Target, the archaeal cell division protein ZapA: MEIQIKMVSAASEVFNYKKKNPIAIHEEIFQHVSDHIKEQRIRDGHIKLAMIAAAGKAFEIANKNPDLSEKEQLKQFVDHIPEILASIEED

Starting binder, a nanobody: QVQLQESGGGLVQAGGSLRLSCAASGQTDSIIVIGWFRQAPGKEREFVALIILISDVTYYADSVQGRFTISRDNAETTVYLQMNSLKPEDTAVYYCAAEPRSYSPSGSSPIYWGQGTQVTVSS

Folding the sequences together gives this model.
Amino acid sequence: MEIQIKMVSAASEVFNYKKKNPIAIHEEIFQHVSDHIKEQRIRDGHIKLAMIAAAGKAFEIANKNPDLSEKEQLKQFVDHIPEILASIEED
Amino acid sequence: QVQLQESGGGLVQAGGSLRLSCAASGQTDSIIVIGWFRQAPGKEREFVALIILISDVTYYADSVQGRFTISRDNAETTVYLQMNSLKPEDTAVYYCAAEPRSYSPSGSSPIYWGQGTQVTVSS
Repeated sequence: MEIQIKMVSAASEVFNYKKKNPIAIHEEIFQHVSDHIKEQRIRDGHIKLAMIAAAGKAFEIANKNPDLSEKEQLKQFVDHIPEILASIEED
Repeated sequence: QVQLQESGGGLVQAGGSLRLSCAASGQTDSIIVIGWFRQAPGKEREFVALIILISDVTYYADSVQGRFTISRDNAETTVYLQMNSLKPEDTAVYYCAAEPRSYSPSGSSPIYWGQGTQVTVSS
């Protein structure tokens, strides 16, 4: 239902955390996102999976494109929303 | 706390246009994303469009891509949904929703919803 908003929220948290902690490693980023999901009290399994997948994509974008502005990183991120959603729609 | 008020709904003939507004008030400087959702009778609420406020990056559901445009007014934290080439299947109650960045020690960041505005597209 509000899965797209939660995906954007998770990606934004990764970009923001990485901006404030440029040397953050993969484990730190996913721990931060896991804490974010827990604090928001997300119980829906599909939303959790989407947020985790969104966080992974955002981390990948940030690492591969450190010179891009936040706007450009977010543009790349939103282009991946359909494929992330398709990957979690399995039975 | 954030309050959202939708406006601009109404009755329109197929092929027509409407512009919806979502006015945000309260702690609006913390909002990271505003989206539009819609719910037709007997169906689940579905995503329509979103805008990321820091960047003005937009994202649309496939069913509205090319017909609907989301935009915003920087001065007043008002988000618009311009709906063109309306079809009977666009008939629904349209809701705006906002997610602020968390400010609480627990990190909780609820989504705030407006009360909705009815859009009816007659054939």

The site is largely helical, taking in the target's N-terminal stretch, His36 to Gln40, and Lys71 to Pro82. Numbering is sequential along each chain, not by an antibody scheme, and substitutions are always in the binder. All complexes here are modelled, so structures and outcomes are predictions, not measurements.

## Design 1

Do leucine in place of Ile52 and lysine in place of Ala97 improve on the starting sequence?

Prediction: No, a step backward. Ile52 in CDR2 rests against target Val8 and Leu74, while Ala97 grazes target Ile5. The variant has no reliable pose, but a charge beside this hydrophobic patch may be costly.

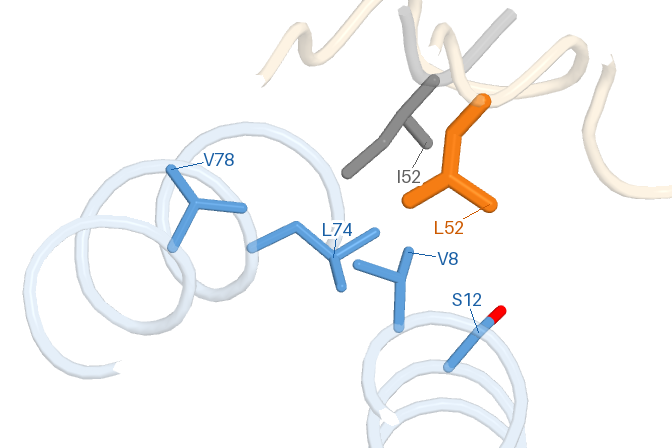
Leucine at 52 near target Val8 and Leu74, with old side chains gray, new ones orange and the target blue. These views use one predicted model apiece and draw its polar contacts as dashes; the description keeps to bonds found in a majority of the models.

## Design 2

Are tyrosine in place of Glu99 and asparagine in place of Gly107 harmful or helpful?

Prediction: Very harmful, apparently. Glu99 in CDR3 forms a salt bridge with target Lys6 and hydrogen bonds with Ser9 and Gln40; Gly107 only brushes the target. No convincing pose emerges, plausibly because tyrosine lacks the charge.

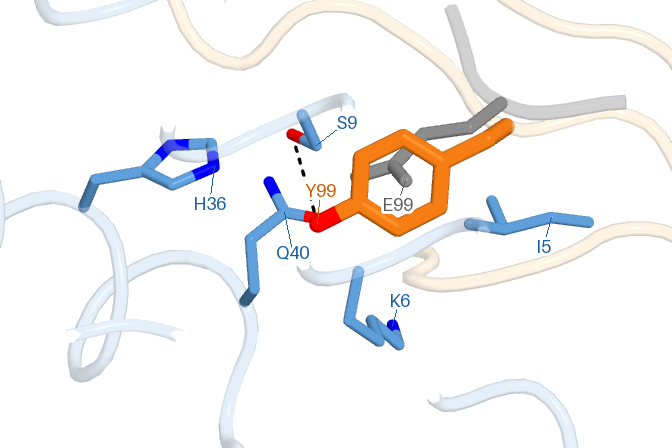
Tyrosine at 99 near target Lys6, Ser9 and Gln40.

## Design 3

Evaluate alanine in place of Val33 with glycine in place of Pro110: better binder, worse or equivalent?

Prediction: Better binder, and the new parent sequence. Residue 33 in CDR1 keeps target Ile5 but gives up Val8, and Gly110 now skims Lys6. Binder Leu50, Tyr59 and Glu99 gain contacts while Ile111 loses one, suggesting that the interface resettles.

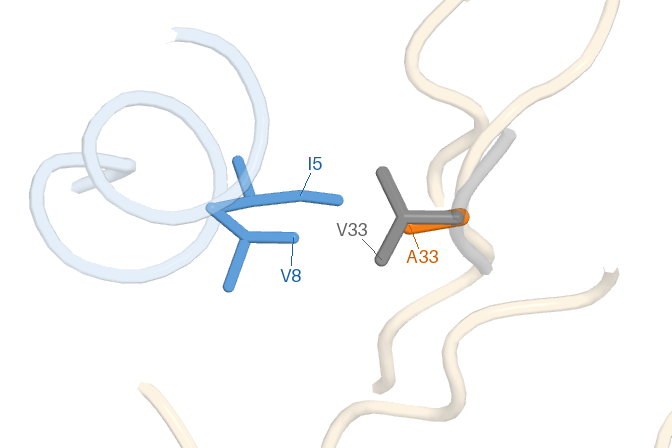
Alanine at 33 near target Ile5 and Val8.

## Design 4

Do leucine in place of Ile32 and glycine in place of Asp56 favour or disfavour binding?

Prediction: Neither, so the parent stays. Leu32 presses against target Ser9 and Ser12, which isoleucine only grazes, but binder Glu99 loses its hydrogen bond to Gln40. Neither residue at 56 makes lasting contact.

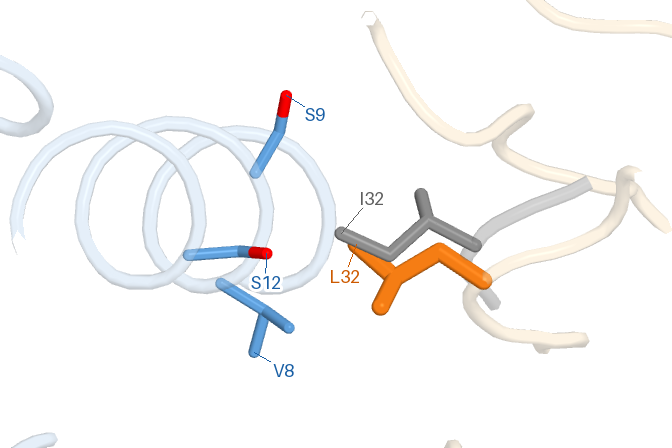
Leucine at 32 near target Ser9 and Ser12.

## Design 5

What do threonine in place of Tyr59 and leucine in place of Ser109 do to binding?

Prediction: They weaken it greatly, leaving no dependable pose. Tyr59 in CDR2 spans target Gln4, Ile81 and Pro82, probably too much surface for threonine. Leucine might also disturb the backbone hydrogen bond from Ser109 to target Lys6.

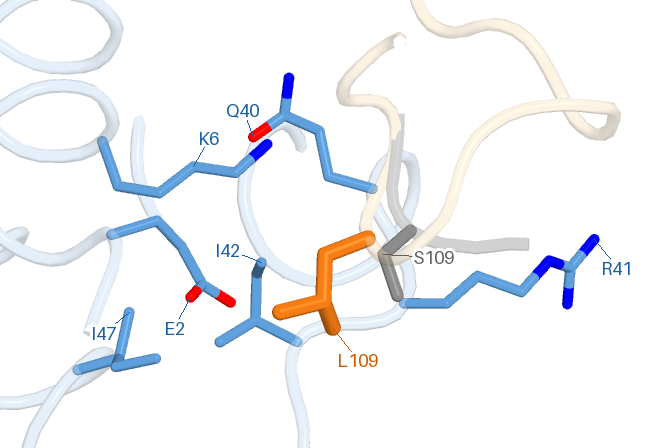
Leucine at 109 near target Lys6 and Gln40.

## Design 6

With valine in place of Ile34 and asparagine in place of Leu50, do we lose affinity?

Prediction: Yes, it falls sharply, and the pose is uncertain. Ile34 hardly reaches target Ile5, whereas Leu50 in CDR2 nestles against Gln4, Ile5 and Val8. A polar amide probably suits that mostly greasy surface poorly.

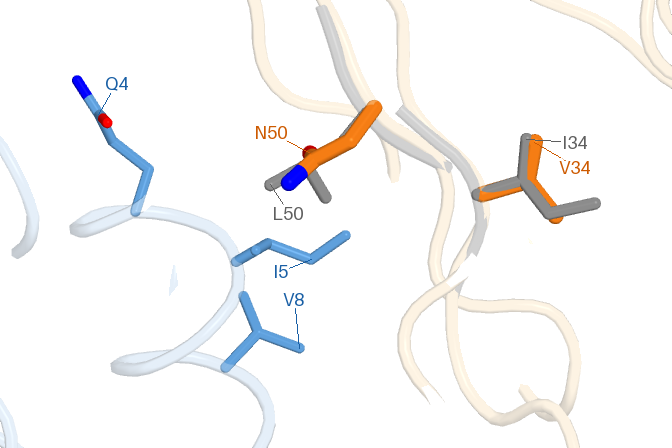
Asparagine at 50 and valine at 34, overlaid on the parent's pose near target Gln4, Ile5 and Val8.

## Design 7

Do arginine in place of Thr58 and glutamate in place of Tyr59 improve on the parent sequence?

Prediction: No, a large step backward, without a credible pose. Thr58 merely skirts target Val78. Glutamate would put a charge where the ring covers target Ile81 and Pro82, a likely mismatch.

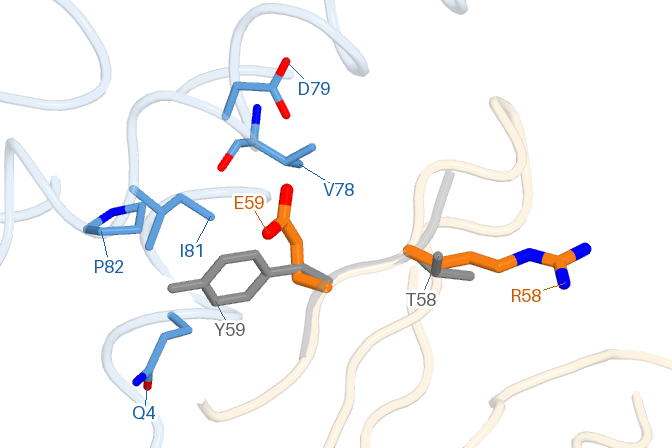
Glutamate at 59 and arginine at 58, overlaid on the parent's pose near target Val78, Ile81 and Pro82.

## Design 8

Are tryptophan in place of Ile34 and asparagine in place of Leu50 harmful or helpful?

Prediction: Very harmful, apparently, again with no reliable pose. Asn50 fares badly with either a smaller or a larger residue 34. This points to lost packing against target Ile5 and Val8, though Ile34 may matter too.

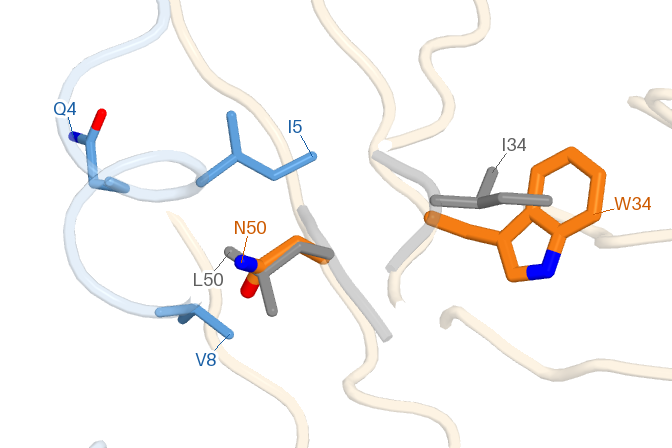
Asparagine at 50 and tryptophan at 34, overlaid on the parent's pose near target Ile5 and Val8.

## Design 9

Evaluate leucine in place of Ile32 with glutamine in place of Pro105: better, worse or equivalent?

Prediction: Better, and both are carried forward. Leu32 now meets target Val8 as well as Ser9 and Ser12. Residue 105 loses a faint contact with target Arg41, and Glu99 its hydrogen bond to Gln40. Leucine's fuller packing may help, but it brings no net gain in design 4.

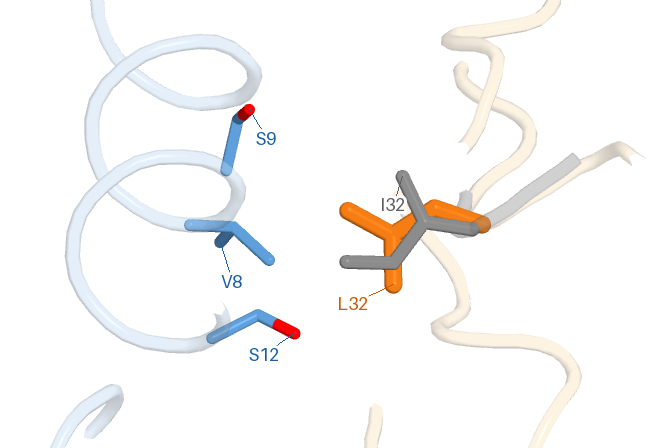
Leucine at 32 near target Val8, Ser9 and Ser12.

## Design 10

Do aspartate in place of Glu99 and proline in place of Ser109 favour or disfavour binding?

Prediction: They strongly disfavour it. The shorter Asp99 keeps the salt bridge to target Lys6 but loses Ser9, and residue 109 loses its light touch on Gln40. Binder Tyr103 gains hydrogen bonds to Lys6 and Gln40, so contacts alone do not explain the drop.

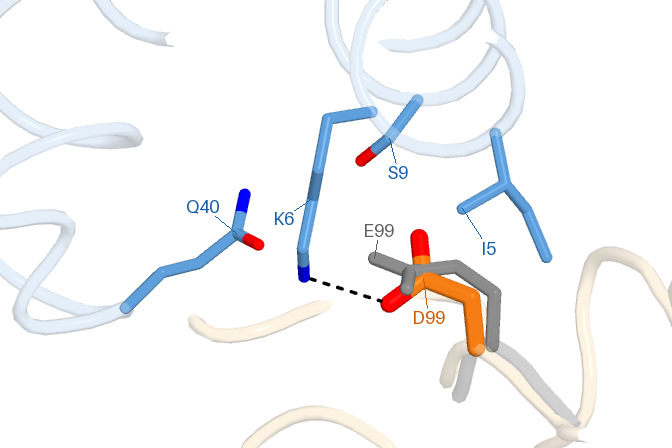
Aspartate at 99 near target Lys6 and Ser9.

## Design 11

What do aspartate in place of Glu99 and phenylalanine in place of Tyr103 do to binding?

Prediction: They weaken it severely, and no firm pose appears. In the parent, Tyr103 leans on target His36. Phenylalanine lacks the hydroxyl that may support Asp99's shortened arrangement in design 10.

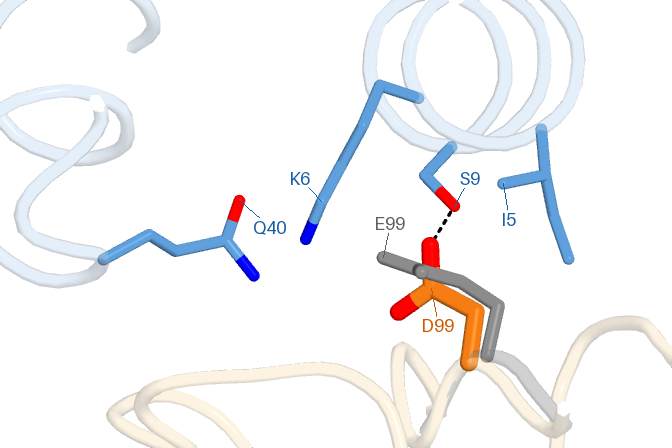
Aspartate at 99 near target Ile5, Lys6 and Gln40.

## Design 12

With arginine in place of Ile34 and asparagine in place of Tyr59, do we lose affinity?

Prediction: Yes, it falls steeply, with the pose unresolved. Arginine introduces a charge near target Ile5, and asparagine probably cannot match the ring's coverage of Gln4, Val78, Ile81 and Pro82.

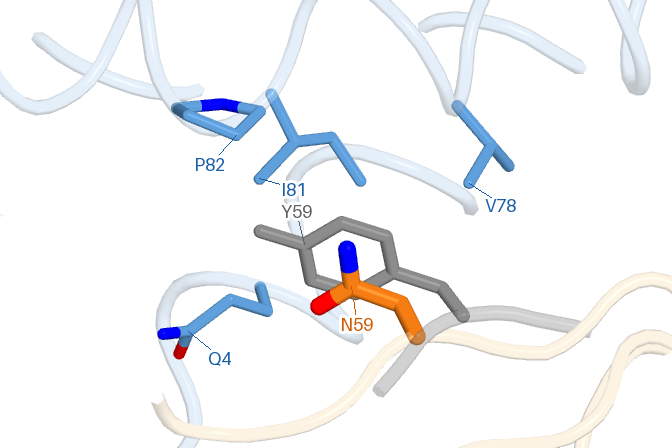
Asparagine at 59 near target Val78, Ile81 and Pro82.

## Design 13

Do glutamate in place of Ser55 and leucine in place of Ile111 improve on the parent sequence?

Prediction: Yes, and this becomes the parent. Leu111 in CDR3 keeps target Glu2 and trades Lys6 for Ile5, a natural hydrophobic partner. Glu55 retains target Lys71 and adds Glu70, whose like charge is evidently tolerated.

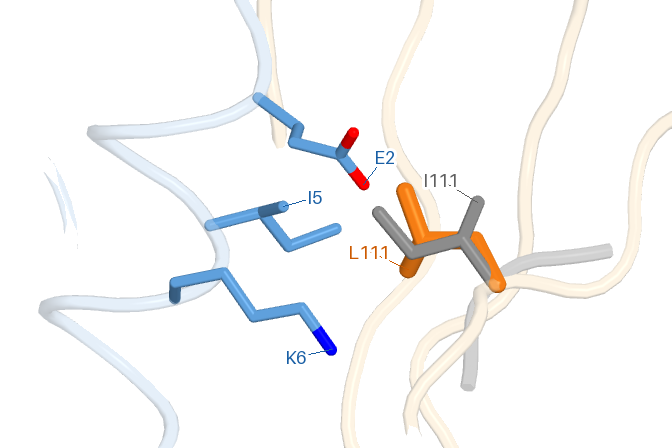
Leucine at 111 near target Glu2, Ile5 and Lys6.

## Design 14

Are isoleucine in place of Leu32 and glutamine in place of Arg101 harmful or helpful?

Prediction: Harmful, apparently. Ile32 keeps target Ser9 but loses Ser12, and binder Tyr59 loses Gln4. Both residues at 101 only brush target Glu13, though removing arginine may sacrifice some electrostatic attraction.

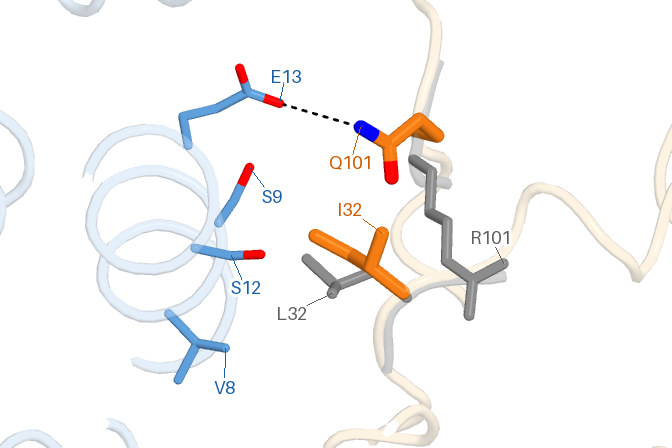
Isoleucine at 32 and glutamine at 101 near target Ser9, Ser12 and Glu13.

## Design 15

Evaluate aspartate in place of Ile54, serine in place of Glu55 and isoleucine in place of Leu111: better, worse or equivalent?

Prediction: Better, and all three are kept. Residues 54 and 55 both leave target Glu70, while Ser55 holds Lys71. Relief of charge repulsion may contribute, but with Ile111 also losing target Ile5, the contacts explain little.

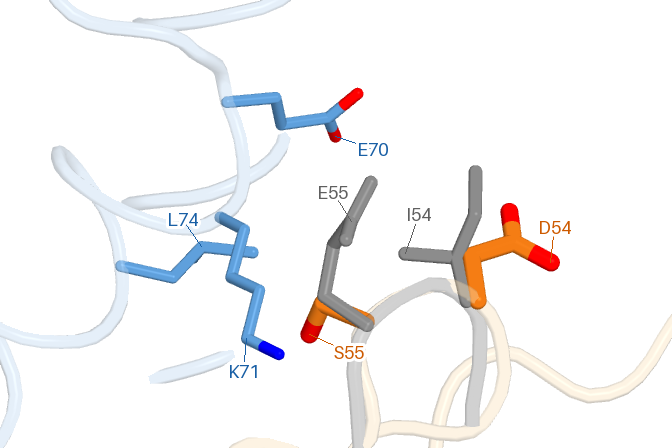
Serine at 55 and aspartate at 54 near target Glu70 and Lys71.

## Design 16

Do valine in place of Ala33, aspartate in place of Glu99, leucine in place of Pro100 and proline in place of Ser109 favour or disfavour binding?

Prediction: They favour it and are retained. Val33 shifts from target Ile5 to Val8, and binder Phe37 picks up Ile5 as Leu50 releases it. Asp99 loses Ser9 but keeps its bridge to Lys6, while Pro109 replaces Tyr103 against target Gln40. Residue 100 makes no steady contact, yet losing proline may reshape CDR3. The pair that fares badly in design 10 thus seems to depend on its surroundings.

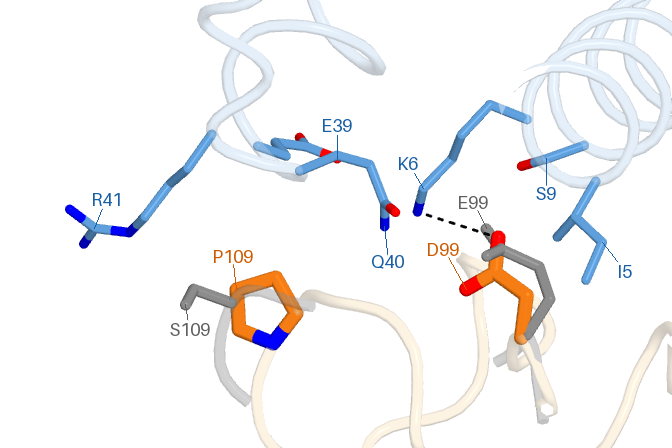
Aspartate at 99 and proline at 109 near target Lys6 and Gln40.

## The resulting binder

Design 16 is the best overall, predicted to bind far better than the start, with a confidently modelled interface.

Final sequence: QVQLQESGGGLVQAGGSLRLSCAASGQTDSILVIGWFRQAPGKEREFVALIILDSDVTYYADSVQGRFTISRDNAETTVYLQMNSLKPEDTAVYYCAADLRSYSQSGSPGIYWGQGTQVTVSS

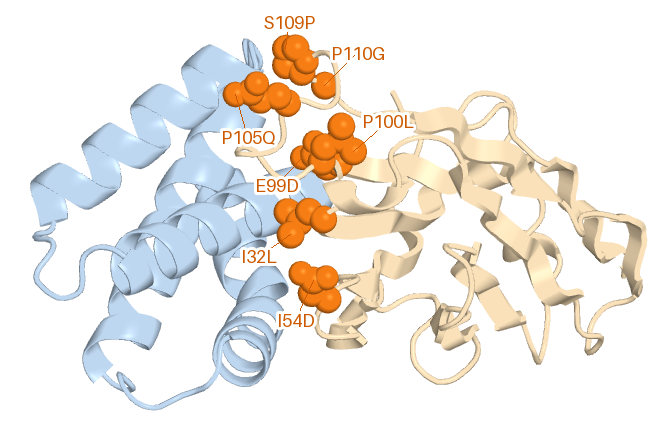
The final complex, target pale blue and binder pale orange, with side chains that differ from the start as orange spheres.

Since every design combines substitutions, individual preferences are inferred. The predictions favour hydrophobic cover for the target's N-terminal stretch, especially Ile5 and Val8, from binder Val33, Phe37, Phe47, Leu50 and Ile111. Ile52, Val57 and the ring of Tyr59 extend that cover across target Leu74, Val78, Ile81 and Pro82.

They also favour an acid at 99 opposite target Lys6, with the better length depending on context. Leu32 appears to suit target Ser9 and Ser12, Pro109 rests on Gln40, and Ser102 hydrogen-bonds to Glu13.

The changes to avoid, on these predictions, are removing the charge at 99, putting smaller polar or charged residues at 59, making 50 polar, and probably adding charge at 34 or 97 beside target Ile5.